# Design review: a minibinder against Halobacteriales arginine decarboxylase

The target was arginine decarboxylase from Halobacteriales, possibly a single domain of it.

Target sequence: MGQIRIVWGTGTGPTELAAYDAALRDANVHNYNLIPLSSVIPPEVPIKEVGSAPDLGTHGSGLYVVEASETATTGTVAATLAWARSTSGYGIFYEAAGNSSAEQITSHALTGINHGIAQRDNEFASPVTQSKQLDVEQTGDTAGAVVVLAVYGEGIDLIQNNS

Starting minibinder: MVEVRRSGDRVAIVREGTGQLLVVVEREPDGRVGPLLSKAMDDRTDDLVDAILEAAREEFRDDPEALRAVEEILRF

The two are predicted to dock like this:
Amino acid sequence: MGQIRIVWGTGTGPTELAAYDAALRDANVHNYNLIPLSSVIPPEVPIKEVGSAPDLGTHGSGLYVVEASETATTGTVAATLAWARSTSGYGIFYEAAGNSSAEQITSHALTGINHGIAQRDNEFASPVTQSKQLDVEQTGDTAGAVVVLAVYGEGIDLIQNNS
Amino acid sequence: MVEVRRSGDRVAIVREGTGQLLVVVEREPDGRVGPLLSKAMDDRTDDLVDAILEAAREEFRDDPEALRAVEEILRF
Repeated sequence: MGQIRIVWGTGTGPTELAAYDAALRDANVHNYNLIPLSSVIPPEVPIKEVGSAPDLGTHGSGLYVVEASETATTGTVAATLAWARSTSGYGIFYEAAGNSSAEQITSHALTGINHGIAQRDNEFASPVTQSKQLDVEQTGDTAGAVVVLAVYGEGIDLIQNNS
Repeated sequence: MVEVRRSGDRVAIVREGTGQLLVVVEREPDGRVGPLLSKAMDDRTDDLVDAILEAAREEFRDDPEALRAVEEILRF
């Protein structure tokens, strides 16, 4: 059965890219190639907030994701996913991230998703959010990162798409 | 404007020339999640949507449920 898994992580490192890799590692999704999706949720697919999703397939597989992430060398970084499902079963995500608090980023995400809801004729349930933040200055490392991902299904074999 | 690439039960509609992913339709019972729209579709034009629909009508001529699902997600 297919599902959407919400995972999240924080990471630090000597560079922003190293911190980002560490944040993916915290969620156990660092050994995959992330394939970015538009933020539409298909009907009849359960969404489960699991935090970490090991064993989604062989290393190097593609993962279809909606991603909220941010890196920085100072201050606080935060990322939020917001999502809502309509009575038709279709839904939307809204991803937000930035160099500010989770409270501020979540407020931005809620503003964005409510605008997306207003653009549609469907009735929606109230949005749900998941967020993470990291105070980079309190880590003792040069850079910090946060990620929140919606992972659609399991890993796919990217190599067969080249033949 | 677009090409169709099929690998088993997965059909990808991609941008001609670059191969940039646009839409994926996958029919495996235990792994099925959609159709899925690539993030590249956030900037889609009406002409691109029309090209995708034309390609989907041909590819899924014998699979009306798959065609309807593509039509629905593009409208949402």

Nothing was tested at the bench; all structures and effects on binding are a model's predictions.

## 1. Ser38Asn

On a quick pass, Ser38Asn seemed to hurt predicted binding badly. The binder's Ser38, in the loop after strand 4, had made a backbone-to-backbone hydrogen bond with the target's own Ser38. With asparagine, the complex could not be modelled reliably. A larger side chain may not have fitted where the two backbones ran so close. The starting sequence remained the working design.

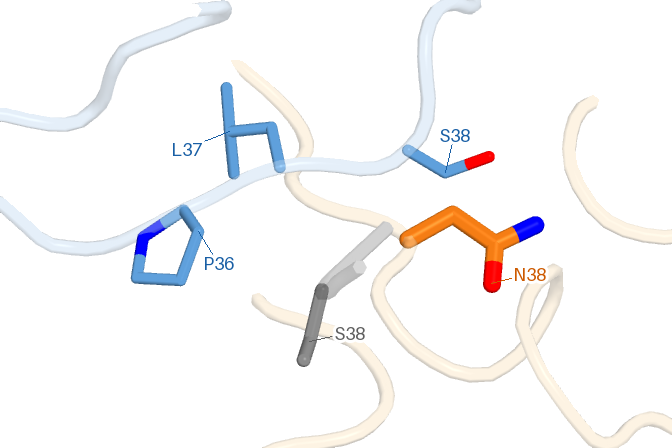
Ser38Asn overlaid on the earlier pose beside target Pro36, Leu37 and Ser38, with the old side chain gray, the new one orange and target residues blue. Each close-up shows one of several predicted models, with close polar atoms joined by dashes; the description keeps to bonds found in a majority of the models.

## 2. Phe76Glu

For Phe76Glu, the computed consequence was far poorer binding. The binder's C-terminal Phe76 had nestled among target Val40, Tyr90, Gly91, Ile92, Arg120 and Phe124, with its backbone hydrogen-bonded to Arg120. The glutamate variant found no dependable binding position and was dropped. This largely hydrophobic pocket probably suited a ring much better than a carboxylate, despite the nearby arginine.

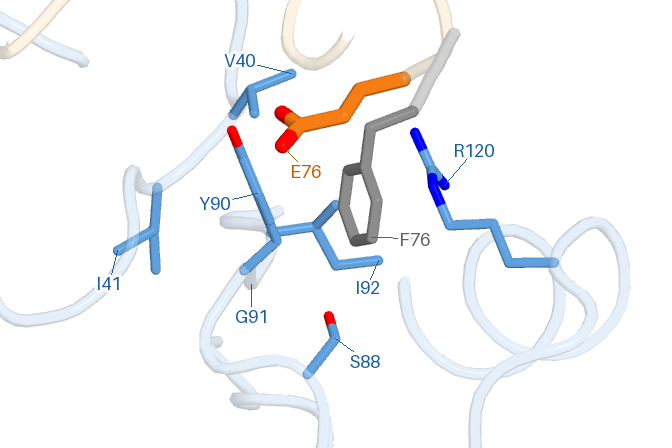
Phe76Glu overlaid on the earlier pose, with target Val40, Tyr90, Ile92 and Arg120.

## 3. Arg10Ser/Phe76Asn

In the Arg10Ser/Phe76Asn variant, the modelled interaction was greatly weakened. On binder strand 2, Arg10 had lain against target Ile156 and hydrogen-bonded to the backbone of Asp157. Serine offered much less reach, while asparagine put another polar group in place of the Phe76 ring. No trustworthy complex emerged, and the damage could not be divided between the substitutions. Neither was kept.

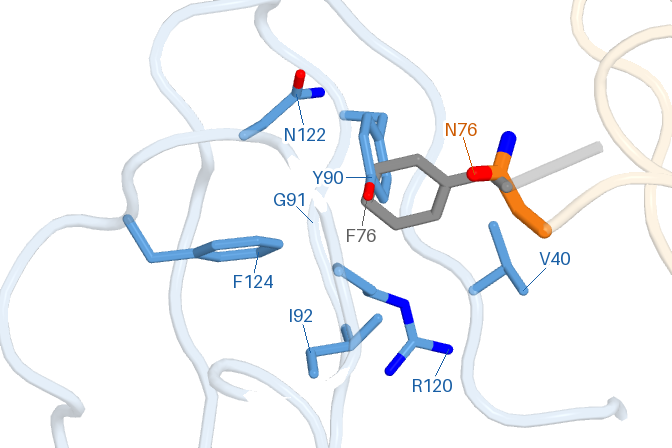
Phe76Asn with target Val40, Tyr90, Ile92, Arg120 and Phe124.

## 4. Glu26Trp

With Glu26Trp engineered into the binder, the target was predicted to find it a tighter partner. Glu26, on strand 3, had made no consistent contact. Tryptophan reached target Met1, Tyr64 and Ile156, plausibly covering their nonpolar surfaces with its broad indole ring. Binder Glu28 also gained a hydrogen bond to the target's Gly2 backbone, and binder Leu37 settled against target Ser38. This candidate became the working design.

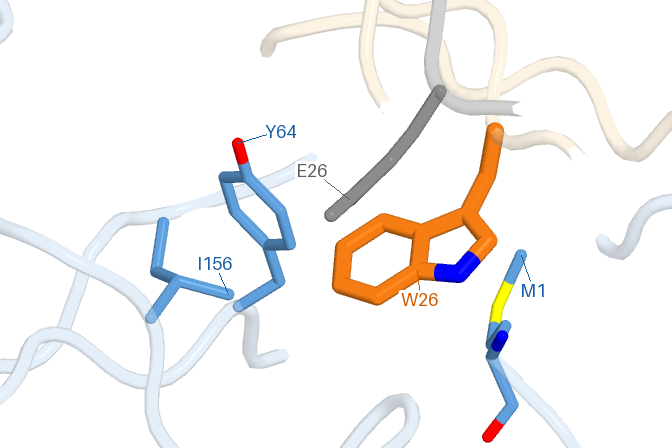
Glu26Trp with target Met1, Tyr64 and Ile156.

## 5. Pro35Lys

The predicted effect of Pro35Lys was much weaker binding. Pro35, on binder strand 4, had rested against target Pro42 and Tyr90, whereas the lysine variant could not be placed with confidence. Proline's compact ring probably suited those neighbours and restrained the backbone in a way that a flexible, charged chain could not. Proline stayed.

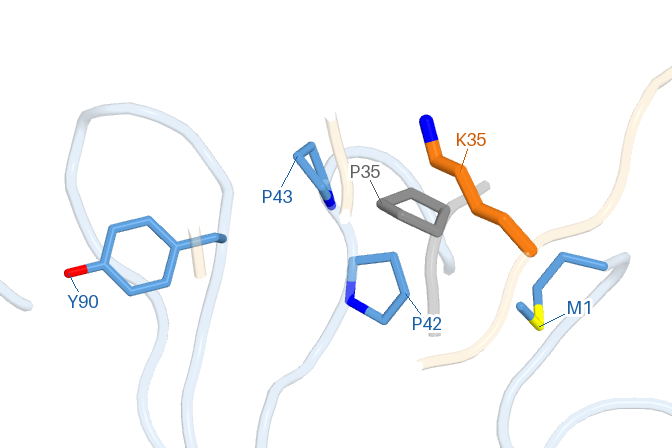
Pro35Lys with target Met1, Pro42, Pro43 and Tyr90.

## 6. Leu36Phe

Once Leu36Phe was made, predicted recognition of the target deteriorated. Leu36, also on strand 4, had fitted among target Met1, Leu37, Pro42, Tyr64 and Tyr152. Phenylalanine lost Pro42 while keeping the others, and binder Glu72 lost its hydrogen bond to target Tyr90. The site appeared to be sensitive to shape, with the larger, flat ring perhaps shifting the binder. Leucine was retained.

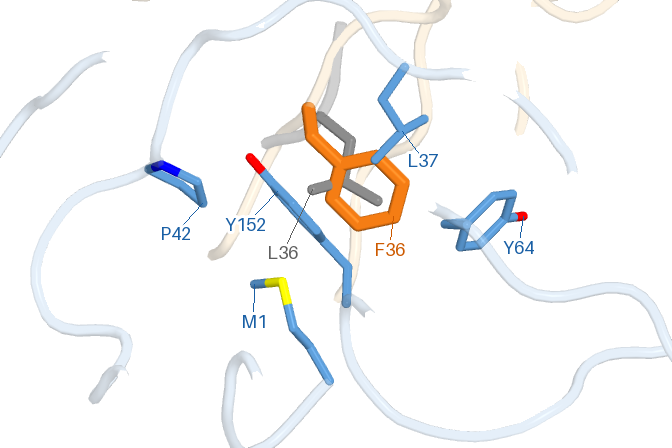
Leu36Phe with target Met1, Leu37, Pro42, Tyr64 and Tyr152.

## 7. Ile73Ala

At first look, Ile73Ala cost a great deal of modelled binding. From binder helix 3, Ile73 had pressed against target Val40 and Tyr90; alanine only grazed Tyr90, probably leaving a hydrophobic gap. The hydrogen bonds from binder Glu28 and Glu72 disappeared, as did binder Leu37's packing on target Ser38. New contacts from binder Ser7 to target Ile159 and binder Val24 to target Tyr64 did not compensate, and the candidate was set aside.

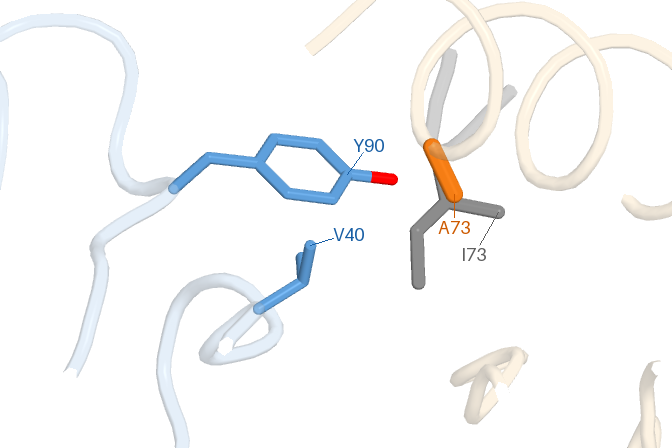
Ile73Ala with target Val40 and Tyr90.

## 8. Gly34Phe

Gly34Phe brought a large improvement in computed binding. Lacking a side chain, Gly34 on binder strand 4 had merely brushed target Met1. Phenylalanine lay against Met1, Pro42 and Val45, and binder Val24 gained contact with target Tyr64. The ring seemed to fill vacant space over a nonpolar patch, whereas at position 36 it had replaced a side chain that already fitted. Phe34 joined Trp26 in the working design.

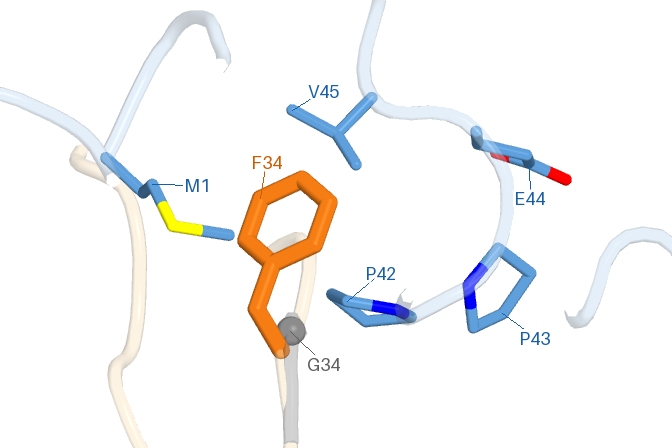
Gly34Phe with target Met1, Pro42, Pro43, Glu44 and Val45.

## 9. Pro29Glu

In the Pro29Glu variant, the predicted interaction was preserved. Neither proline nor glutamate at this binder loop position touched the target consistently, which probably explained why the added charge mattered so little. The substitution was not carried forward.

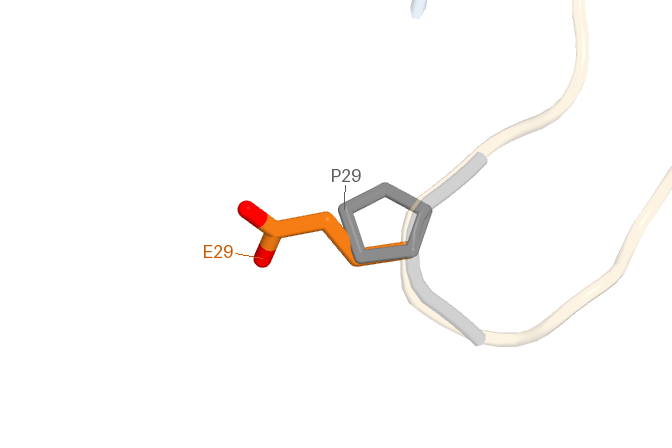
Pro29Glu, with no target residue near enough to be drawn.

## 10. Ser7Ala

With Ser7Ala built in, the binder was expected to be an essentially unchanged partner. Ser7, on strand 1, had skimmed target Asp157 and Ile159, while alanine sat against Ile159 alone. Trading a marginal polar group for a small nonpolar contact apparently made little difference, and serine stayed.

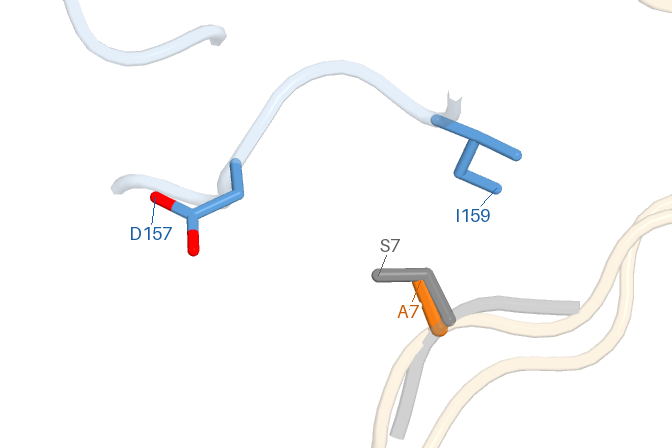
Ser7Ala with target Asp157 and Ile159.

## 11. Leu21Ile

The computed effect of Leu21Ile was weaker binding. Leu21, on binder strand 3, had lightly touched target Ile35 and Tyr64; isoleucine kept only the faint Tyr64 contact. Binder Arg10 also lost a hydrogen bond to Tyr64, and binder Leu36 lost contact with target Pro42. Branching nearer the backbone may have disturbed the surrounding packing, since the direct contacts alone explained little. The candidate was not adopted.

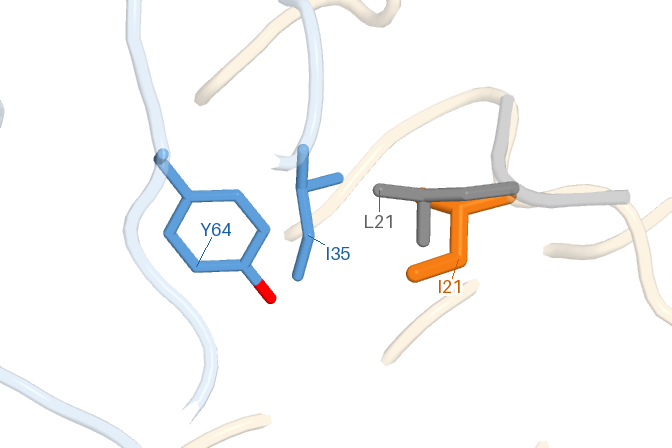
Leu21Ile with target Ile35 and Tyr64.

## 12. Ala12Leu/Ser38Gly

When Ala12Leu/Ser38Gly was introduced, modelled recognition of the target improved. On binder strand 2, Ala12 had leaned on target Ile159, whereas leucine just reached Tyr64. At binder position 38, serine by now only skirted target Pro36, Leu37 and Ser38, and glycine did the same.

These contacts did not explain the gain. Glycine may have eased a tight loop, consistent with the earlier result for asparagine, or leucine may have firmed up the binder's sheet. Neither was tested alone, and both entered the working design.

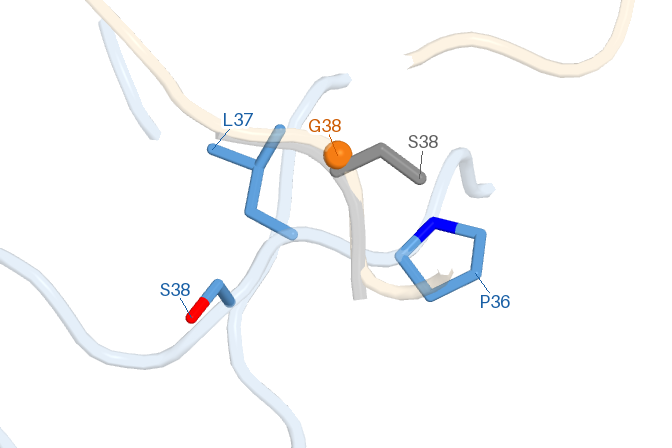
Ser38Gly with target Pro36, Leu37 and Ser38.

## 13. Arg6Phe/Trp26Phe

On a quick pass, Arg6Phe/Trp26Phe seemed to reduce predicted binding. Arg6, on binder strand 1, had grazed target Ser163, and Phe6 had no regular partner. Phe26 still met target Met1, Tyr64 and Ile156, as tryptophan had. Binder Leu36 gained contact with Met1, but binder Arg10 lost its packing on Tyr64, Glu28 its bond to target Gly2, and Pro35 its contact with target Tyr90. The smaller ring at position 26 may have seated the binder less well, although Phe6 could also have been responsible. Both were discarded.

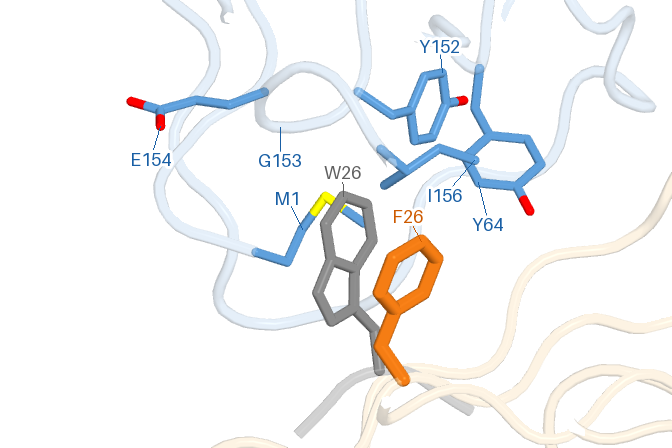
Trp26Phe with target Met1, Tyr64, Tyr152 and Ile156.

## 14. Glu28Val

With Glu28Val, computed binding held. Glu28, on binder strand 3, had hydrogen-bonded to the backbone of target Gly2; valine rested against Met1 instead. The polar and nonpolar contacts were either of similar value or both minor. The working design kept glutamate.

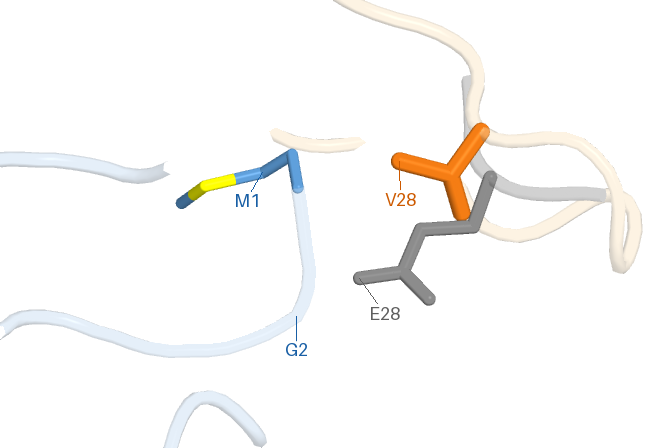
Glu28Val with target Met1 and Gly2.

## 15. Glu72Val

In the Glu72Val variant, the modelled interaction stayed much the same. Glu72, on binder helix 3, had both packed against target Tyr90 and hydrogen-bonded to it, and valine kept only the packing. The bond thus appeared dispensable, suggesting that its loss in earlier candidates had been a symptom of altered fit. Valine was not taken up.

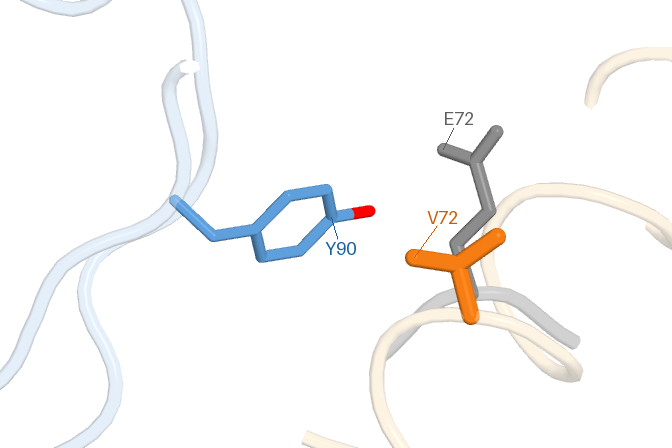
Glu72Val with target Tyr90.

## 16. Arg6Gln

Given Arg6Gln, the target was predicted to find the binder about as tight a partner as before. A glancing contact from binder strand 1 to target Ser163 gave way to an equally faint one with Asn162. The positive charge seemed unnecessary, though this did not establish whether Phe6 had been harmless in candidate 13. Arginine remained.

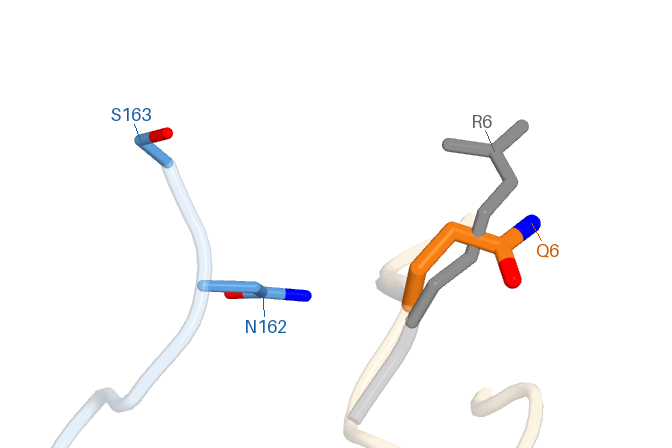
Arg6Gln with target Asn162 and Ser163.

## 17. Leu21Ile

The effect of Leu21Ile, now alongside Leu12 and Gly38, was to leave predicted binding neither stronger nor weaker. Binder Leu21 had packed against target Tyr64, while isoleucine lightly touched Ile35 and Tyr64, and binder Glu28 gained contact with target Met1. The neighbouring contacts lost in candidate 11 were not lost here, so the cost of isoleucine may have depended on its surroundings. Leucine was kept.

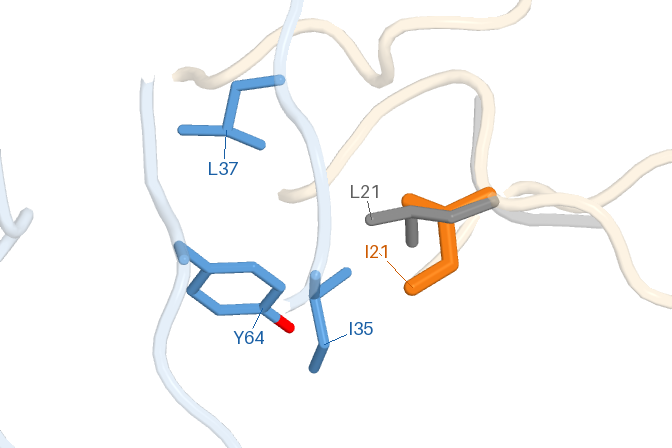
Leu21Ile with target Ile35, Leu37 and Tyr64.

## 18. Ile73Val/Phe76Arg

Once Ile73Val/Phe76Arg was made, predicted recognition deteriorated sharply. The shorter valine on binder helix 3 kept target Val40 but lost Tyr90. Arg76 still met both, but gave up Gly91, Ile92, Phe124 and Arg120, including the backbone hydrogen bond. Binder Pro35 and Glu72 also came away from Tyr90, while binder Leu36 gained target Met1. Reduced hydrophobic filling and a positive charge near Arg120 could each have contributed, and the pair was rejected.

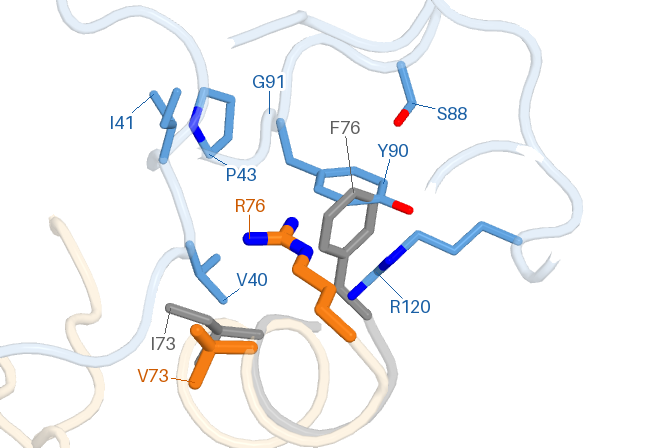
Ile73Val/Phe76Arg with target Val40, Tyr90, Gly91 and Arg120.

## The resulting design

The best design overall was candidate 12, carrying Ala12Leu/Glu26Trp/Gly34Phe/Ser38Gly. It was predicted to bind far better than the starting minibinder, through a confidently modelled interface.

Final sequence: MVEVRRSGDRVLIVREGTGQLLVVVWREPDGRVFPLLGKAMDDRTDDLVDAILEAAREEFRDDPEALRAVEEILRF

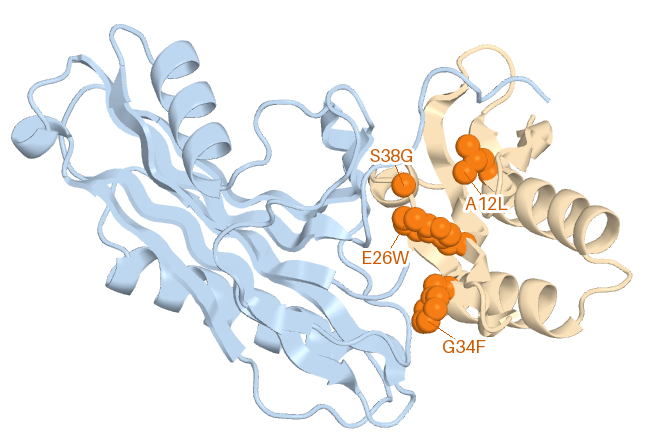
The whole final complex, with the target pale blue, the binder pale orange and side chains that differ from the start as orange spheres.

## What this target wants from a binder

Above all, the predictions favored well-fitted hydrophobic side chains. Large aromatics paid off at binder positions that had made little contact: Trp26 over target Met1, Tyr64 and Ile156, and Phe34, which finally lay against Met1, Glu44 and Val45. Around target Val40 and Tyr90, the models favored keeping the bulk of binder Ile73 and the pocket-filling ring of Phe76. On strand 4, they preferred compact Pro35 against target Tyr90 and aliphatic Leu36 among target Leu37, Pro42, Tyr64 and Tyr152.

The modelled interface also retained backbone pairing from binder Leu37 and Lys39 to target Ser38 and Pro36, with small residues favored at binder position 38. Binder Lys39 and Arg32 formed salt bridges with target Glu95 and Glu44, and binder Arg10 and Asp42 hydrogen-bonded to target Tyr64 and Ser38, though none of these was tested alone. Binder positions 6, 7, 28, 29 and 72 each tolerated a single substitution without benefit.

The predictions argued against polar or charged residues at binder position 76, lysine at 35, phenylalanine at 36, asparagine at 38 and shortening Ile73 to alanine.